Q: The site I'm curious about has a valine on a strand of guanine deaminase, offering a binder both its greasy side chain and its backbone.
The target sequence is: MSNTFMQQAIEMAVANVRRGGGPFAALVVKDGIVIASGANQVTRSNDPTAHAEIVAIREACRVLGDFQLPGCEIYTTCEPCPMCLGAIYWARPAAVYYAATHQAAALAGFDDSFIYHEIQHPPDRRAIPMIRTGEESAVLPFEEWSRKPDRRRY
The starting nanobody is: EVQLVESGGGVVQPGRSLRLSCAASGFTISDYNMHWVRQAPGKGLEWIGNILTNGFSFYNPSLKSLVTISRDDSTNTLYLQMNSLRAEDTAIYYCARVSGSDVGKKFKKKGQASWGKGTLVTVSS

The predicted pose of the binder on its target:
Amino acid sequence: MSNTFMQQAIEMAVANVRRGGGPFAALVVKDGIVIASGANQVTRSNDPTAHAEIVAIREACRVLGDFQLPGCEIYTTCEPCPMCLGAIYWARPAAVYYAATHQAAALAGFDDSFIYHEIQHPPDRRAIPMIRTGEESAVLPFEEWSRKPDRRRY
Amino acid sequence: EVQLVESGGGVVQPGRSLRLSCAASGFTISDYNMHWVRQAPGKGLEWIGNILTNGFSFYNPSLKSLVTISRDDSTNTLYLQMNSLRAEDTAIYYCARVSGSDVGKKFKKKGQASWGKGTLVTVSS
Repeated sequence: MSNTFMQQAIEMAVANVRRGGGPFAALVVKDGIVIASGANQVTRSNDPTAHAEIVAIREACRVLGDFQLPGCEIYTTCEPCPMCLGAIYWARPAAVYYAATHQAAALAGFDDSFIYHEIQHPPDRRAIPMIRTGEESAVLPFEEWSRKPDRRRY
Repeated sequence: EVQLVESGGGVVQPGRSLRLSCAASGFTISDYNMHWVRQAPGKGLEWIGNILTNGFSFYNPSLKSLVTISRDDSTNTLYLQMNSLRAEDTAIYYCARVSGSDVGKKFKKKGQASWGKGTLVTVSS
């Protein structure tokens, strides 16, 4: 009988399509227990960042009372897009398991290849204009951070 | 004050079904992950499953298909439906609200979370 965490995530993803969301779900597991889950709710919530992994990470952090996921495993039904990959690296889980590839997602109409291409370009050659304003004071926030002895590093 | 009160235990015959209740007060159960845990005679605590704030439930693989966790937000009550009961299901059953550093840990002591006093289920012919 198919009772794996990934299979449960896939069942959530299928159910999510029936409820009007994208075909993606993710689970956060700690010590063999699912502590948080997320499904794609981009269009339901009018939130372009509400990918399954982002939703699951935010809920797991809330449940744990932590800004990272030490000792956690993430099971996501599809290979993370560049946004979710970045979020995962900041969350610092012990491992990530995925099932479908980004090619499979692209065939279903969720193509993130444009982001992979854009990351390779310097800011001044990207399709979305990214302009450095050049303020000399731009370092001040980092200086203030460095002087704070009780700062919580991440 | 946070309180959890389990009920619905008793003596049942093997193969029968039983539904346990956990009445919560002092907090809203839909705001927390809620858990069912049991302790059989002479054994440690065994995690049965949970229901997350989004309403999805996850179960100990050894008990999957035998149990269902649900909640009624209007009565602030957590439920455990148990089917096809076996003698090895004889145990004290607890509901628990787990928070902070205890989330995801195997349940070693009842004092590490908000727990009810439990309800005894005896499966006996």
How do they meet?

A: Every structure and outcome here reflects a computed view of the interface, with nothing measured in a lab. With each chain numbered sequentially, your valine is target V34. Binder N50 in CDR2 hydrogen-bonds to its backbone, and N33 in CDR1 to that of target I35. Binder L52 and F58, both in CDR2, rest against V34, while V103 in CDR3 contacts target I35, V63 and L64.

Q: Taking that as the parent sequence, is the N50→R, F58→E mutant a stronger or weaker binder?

A: A far weaker one, by prediction. N50's backbone bond and F58's packing against target Q8, L27 and V34 give way to no reliable binding arrangement. Two charges probably suit this largely nonpolar patch poorly.

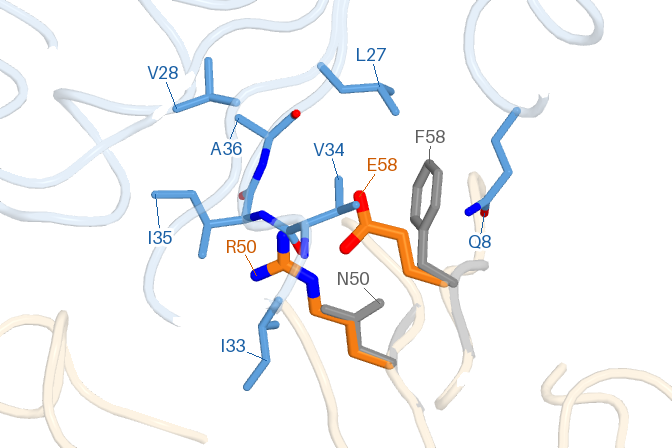
F58→E and N50→R are overlaid on the parent's pose near target Q8, L27 and V34, with old side chains gray, new ones orange and target residues blue. The close-ups each come from a single predicted structure, whose polar contacts are dashed; the text counts only contacts that most of the models share.

Q: How would you classify N50→I, F58→L and G104→A: affinity-enhancing, affinity-reducing or neutral?

A: Predicted neutral, so the parent sequence stays. I50 only grazes target V34, L58 keeps Q8 and L27 but loses V34, and A104 in CDR3 brushes target L64. The nanobody shifts, and its N33 trades the target's I35 backbone for E59. New contacts may offset the lost ones.

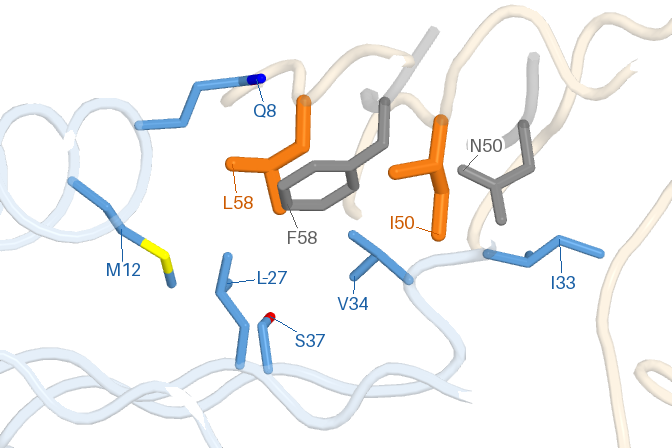
F58→L and N50→I are shown with target Q8, L27, I33 and V34.

Q: Do N54→Y and F58→Y make the binder stickier?

A: No, it is predicted to be far less sticky. In the parent, CDR2's N54 hydrogen-bonds to target S37 and F58 covers the V34 patch. The mutant cannot be placed with confidence, so its contacts don't reveal which tyrosine is responsible.

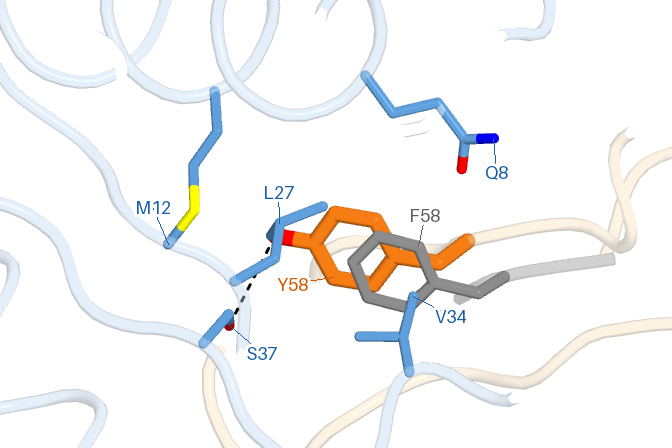
F58→Y is shown with target Q8, L27, V34 and S37.

Q: Do D31→S and N50→Q make a better binder?

A: No, a worse one in the prediction, with an uncertain placement. D31 in CDR1 only skims target R62, whereas N50 bonds to the target backbone. Glutamine's extra length might spoil that geometry, though neither substitution is isolated.

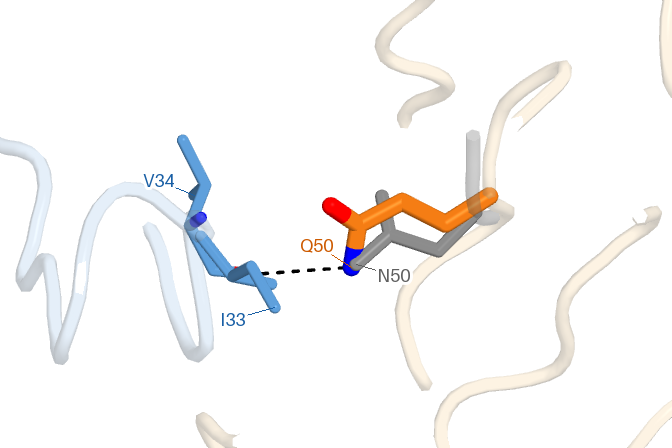
N50→Q is shown beside target I33 and V34.

Q: Is the mutant with T53→Y, F58→R and K105→R stronger or weaker?

A: Far weaker, as modelled, with no settled pose. It replaces CDR2's T53, which hydrogen-bonds to target E59, and puts a charge where F58 meets target L27 and V34. Either seems a likelier cause than changing CDR3's K105, which hardly reaches the target.

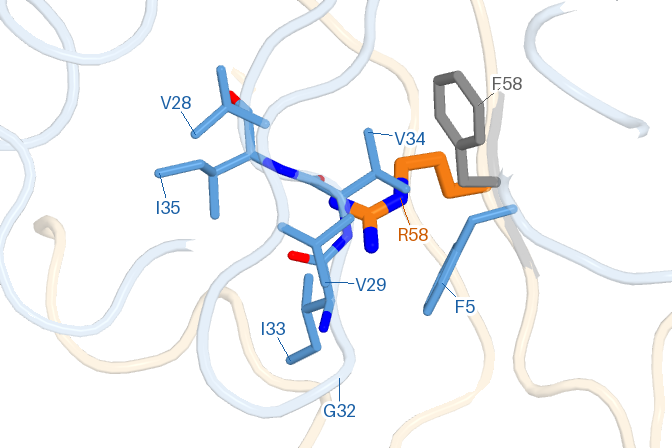
F58→R is overlaid on the parent's pose near target F5, I33 and V34.

Q: Where do N33→W and F58→Y fall: enhancing, reducing or neutral?

A: Strongly affinity-reducing, by prediction. The small N33 reaches the backbone of target I35, and tryptophan may be too bulky for that approach. Without a dependable structure, its effect can't be separated from the change at binder position 58.

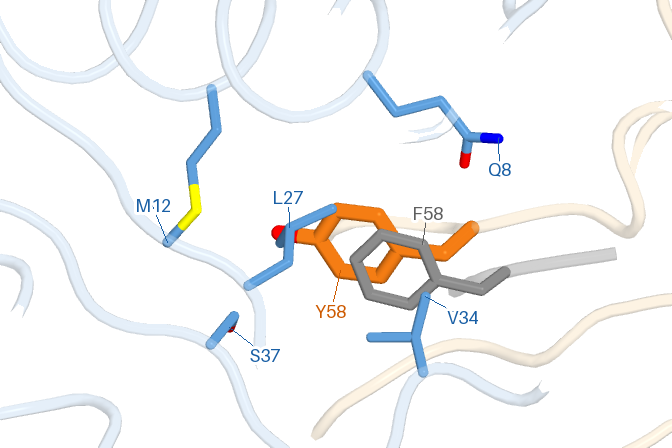
F58→Y appears among target Q8, M12, L27 and V34.

Q: Is the binder stickier with N54→E and K105→H?

A: No, it is expected to be about equally sticky, and neither is kept. E54 preserves the hydrogen bond to target S37, and H105 remains peripheral. Elsewhere, binder T53 loses its bond to target E59 while the backbone of binder Y59 gains one to Q8, part of an apparently even trade.

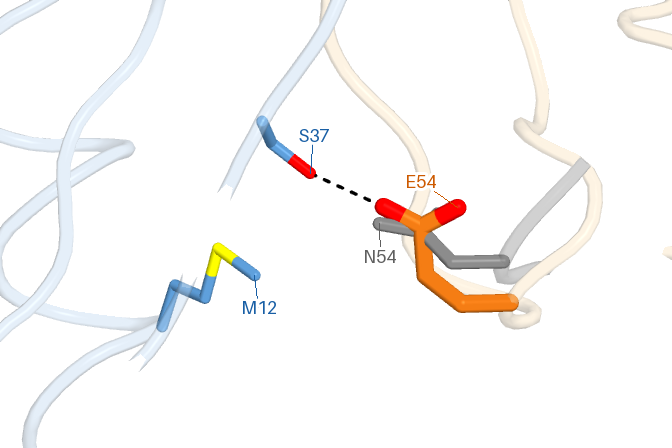
N54→E is shown with target M12 and S37.

Q: Do L52→N, F56→R and F58→W improve the binder?

A: No, it is predicted to be far worse and finds no convincing pose. In the parent, L52 lies along target V34, I35 and A36, F56 against M12, and F58 against L27. Making two of these CDR2 residues polar while enlarging the third plausibly disrupts a shared hydrophobic face.

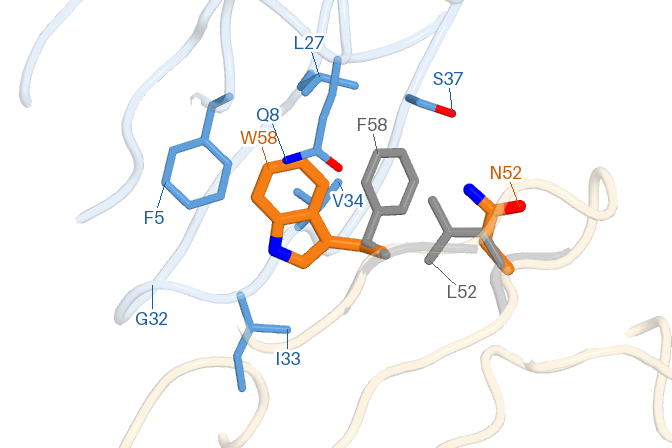
F58→W and L52→N are overlaid on the parent's pose near target Q8, L27, V34 and S37.

Q: Stronger or weaker with N50→F and F58→D?

A: Far weaker in the prediction, with no trustworthy arrangement. Phenylalanine's side chain cannot make N50's hydrogen bond to target V34, and a short, charged aspartate is probably a poor replacement for the ring covering target L27 and V34.

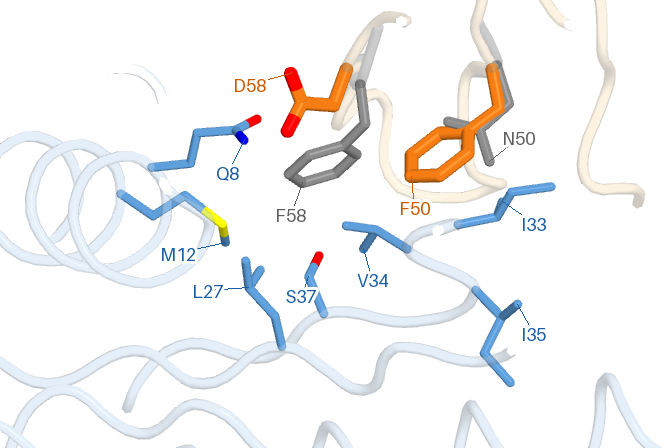
F58→D and N50→F are overlaid on the parent's pose near target L27, I33 and V34.

Q: How do D31→R, N54→R and V103→L classify?

A: As affinity-reducing, by prediction. The backbone of R31 bonds to target R62, and R54 bonds to the backbone of target S37 and leans on E59. L103, however, exchanges target I35, V63 and L64 for I33. That lost packing may outweigh the polar gains.

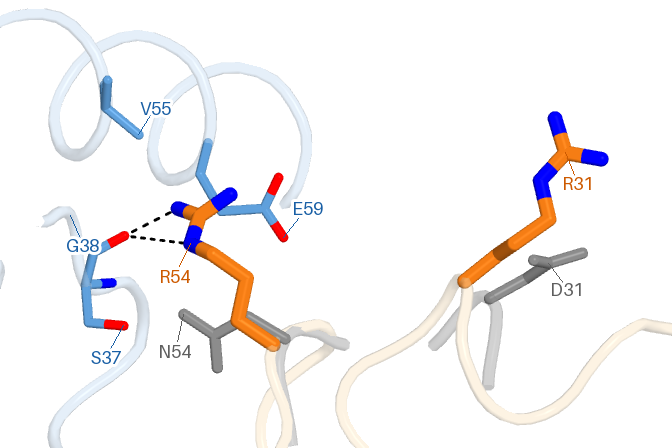
N54→R and D31→R are shown with target S37, V55 and E59.

Q: Do N33→Y, N50→D and T53→K make it stickier?

A: No, far less sticky, as computed, and its position is unresolved. The original residues hydrogen-bond to the target's I35 backbone, V34 backbone and E59, respectively. Changing size or charge at all of them likely upsets the alignment along the strand.

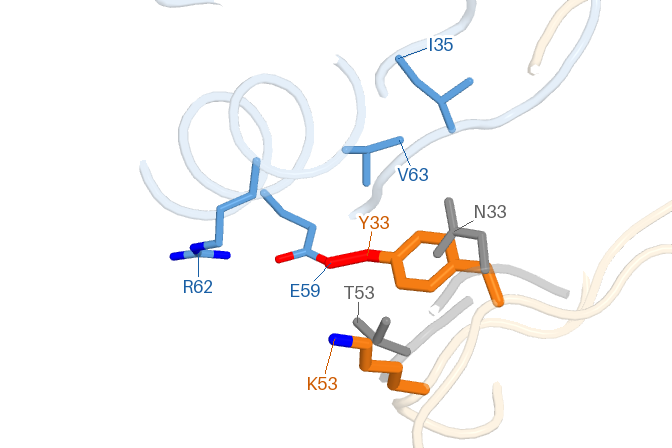
N33→Y and T53→K are shown with target I35, E59, R62 and V63.

Q: Is it a better binder with L52→Y, F58→I and G104→V?

A: No, a far worse one is predicted, lacking a clear pose. The mutant adds bulk where L52 already meets the target strand and where G104 skirts target I33 and I35, and it removes F58's ring. Crowding and lost packing are both possible.

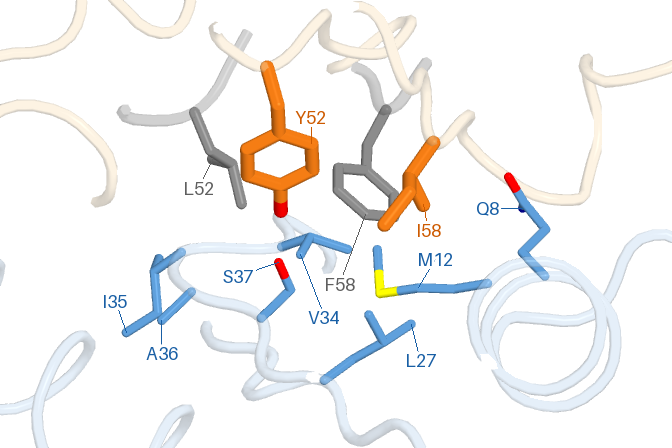
F58→I and L52→Y are shown with target L27, V34, I35 and A36.

Q: Which describes the F56→W, S57→A mutant, stronger or weaker?

A: Stronger, by prediction, and it becomes the parent sequence. F56 contacts target M12, while W56 spans both M12 and A15 on that helix. A57 lightly touches target Q8, where serine has no steady contact. The broader ring is the likelier contributor, though the substitutions come together.

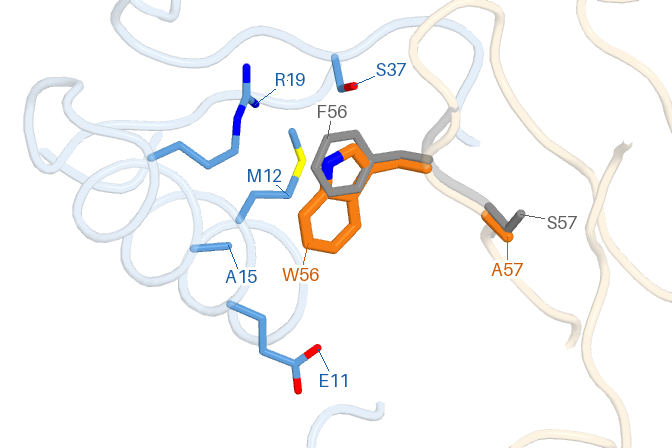
F56→W and S57→A are shown with target E11, M12, A15 and R19.

Q: On that parent, are L52→I and G100→L enhancing, reducing or neutral?

A: Predicted to reduce affinity. I52 keeps target A36 but loses V34 and I35, perhaps because it branches closer to the backbone. In CDR3, G100's backbone hydrogen bond with target V63 gives way to glancing contacts from leucine.

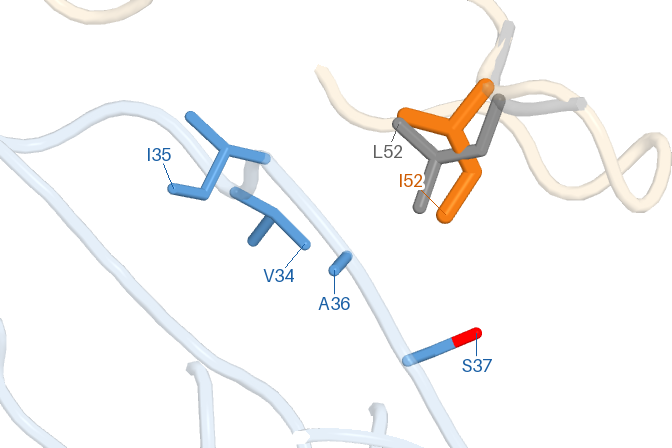
L52→I is shown along target V34, I35, A36 and S37.

Q: Do L52→N, A57→L and G104→R add stickiness?

A: No, the modelled mutant is less sticky. N52 swaps strand packing for a hydrogen bond to target S37, R104 bonds to the backbone of target L64, and L57 still just grazes Q8. The nanobody shifts, and its N33, T53 and N54 lose their hydrogen bonds, which probably costs more than it gains.

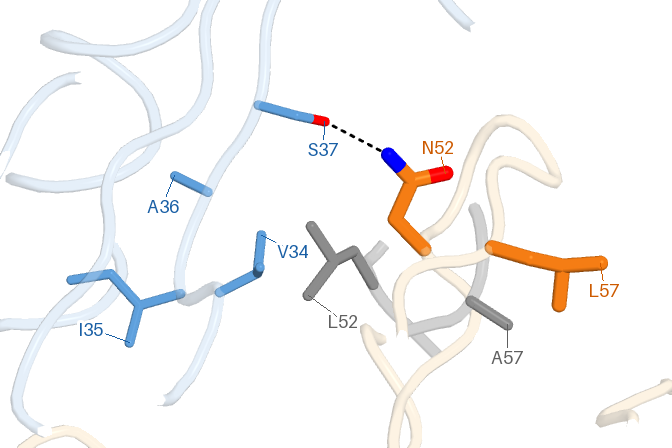
L52→N and A57→L are shown with target V34, I35, A36 and S37.

Q: Do F58→Y, K105→R and K106→I make a better binder?

A: Yes, they are predicted to, and this becomes the parent sequence. Y58 keeps the packing against target Q8, L27 and V34 and adds a hydrogen bond to S37. In CDR3, I106 contacts target I33 where lysine meets D31, and R105 has no steady partner. No substitution is isolated, but the earlier Y58 mutants now look more likely to suffer from N54→Y and N33→W, although their parent also differs.

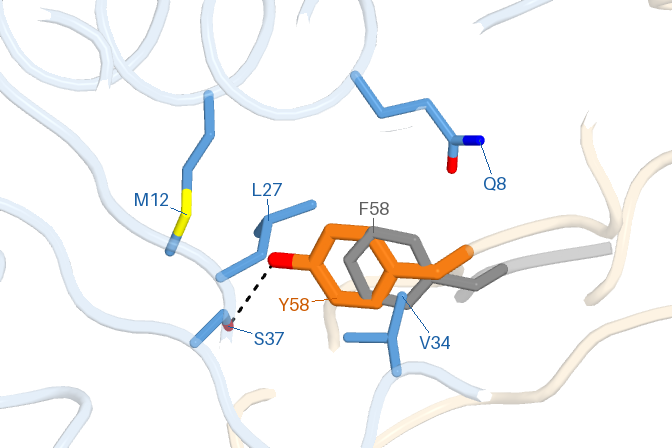
F58→Y is drawn with target Q8, L27, V34 and S37.

Q: Is the Y58→P, V103→I mutant stronger or weaker than that?

A: Far weaker, by prediction. P58 retains only target V34, giving up Q8, L27 and the S37 bond, while I103 keeps target I35 but loses I33. Removing the aromatic ring probably matters most, and proline may also strain the binder's backbone.

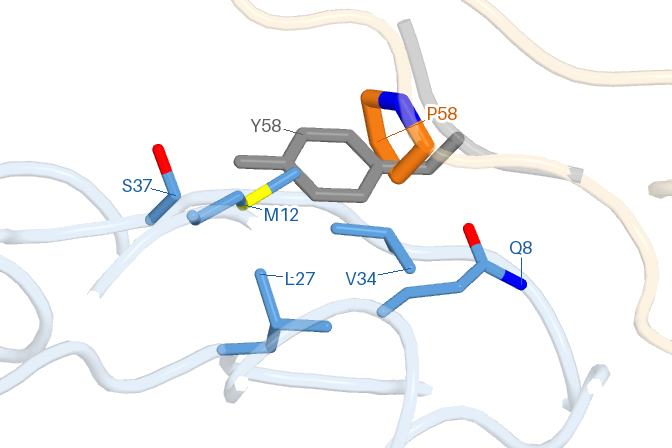
Y58→P is shown with target Q8, L27, V34 and S37.

Q: How would you classify N50→R, G100→M and G104→Y?

A: Sharply affinity-reducing in the prediction, with no credible pose. A long, charged residue replaces N50 at the target's V34 backbone, and two glycines that skim the target become bulky. Any of these might prevent a close approach.

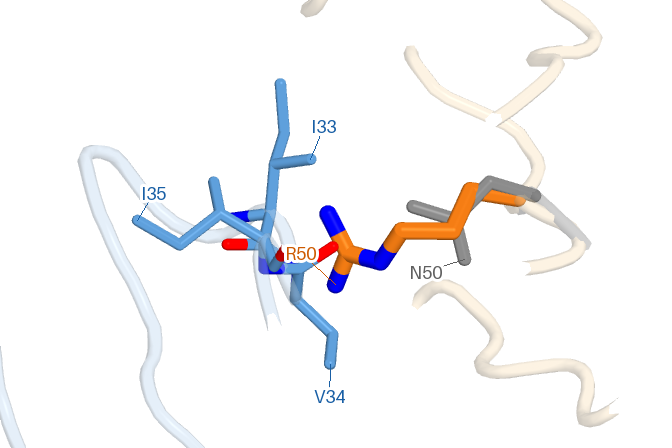
N50→R is overlaid on the parent's pose near target I33, V34 and I35.

Q: Which sequence comes out best overall?

A: The one carrying F56→W, S57→A, F58→Y, K105→R and K106→I. It is predicted to bind far better than the start, with moderate confidence in its interface.
Its sequence is: EVQLVESGGGVVQPGRSLRLSCAASGFTISDYNMHWVRQAPGKGLEWIGNILTNGWAYYNPSLKSLVTISRDDSTNTLYLQMNSLRAEDTAIYYCARVSGSDVGRIFKKKGQASWGKGTLVTVSS

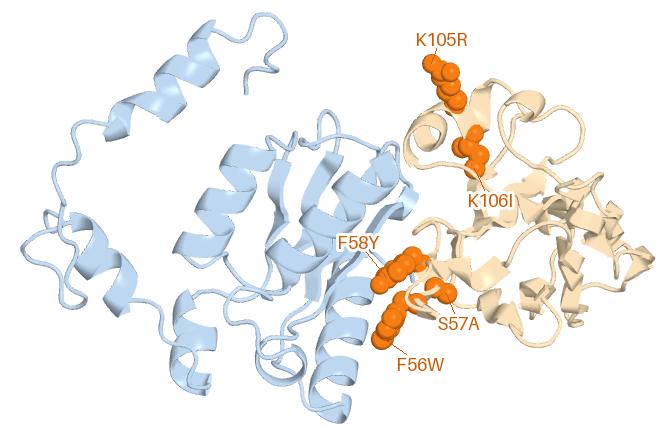
The whole complex shows the target in pale blue and the binder in pale orange, with side chains that differ from the start as orange spheres.

Q: So what does this target want from a binder?

A: The predictions favor a close fit along the target strand from I33 to S37. Small polar residues, binder N33 and N50, bond to its backbone, L52 packs along it, and N54 bonds to S37, a role glutamate can also fill. Beside them, the predictions favor aromatics: W56 against target M12 and A15, and Y58 over Q8, L27 and V34 with a bond to S37. Hydrophobic binder residues W47, V103, I106 and F107 gather around target I33.

The cautions are inferred from combined substitutions. The predictions disfavor charge or proline at binder position 58, charge or a large ring at 50, aromatics at 33, replacing L52, and bulk at G100 or G104. Isoleucine at 50 with leucine at 58 appears tolerated, but brings no predicted gain.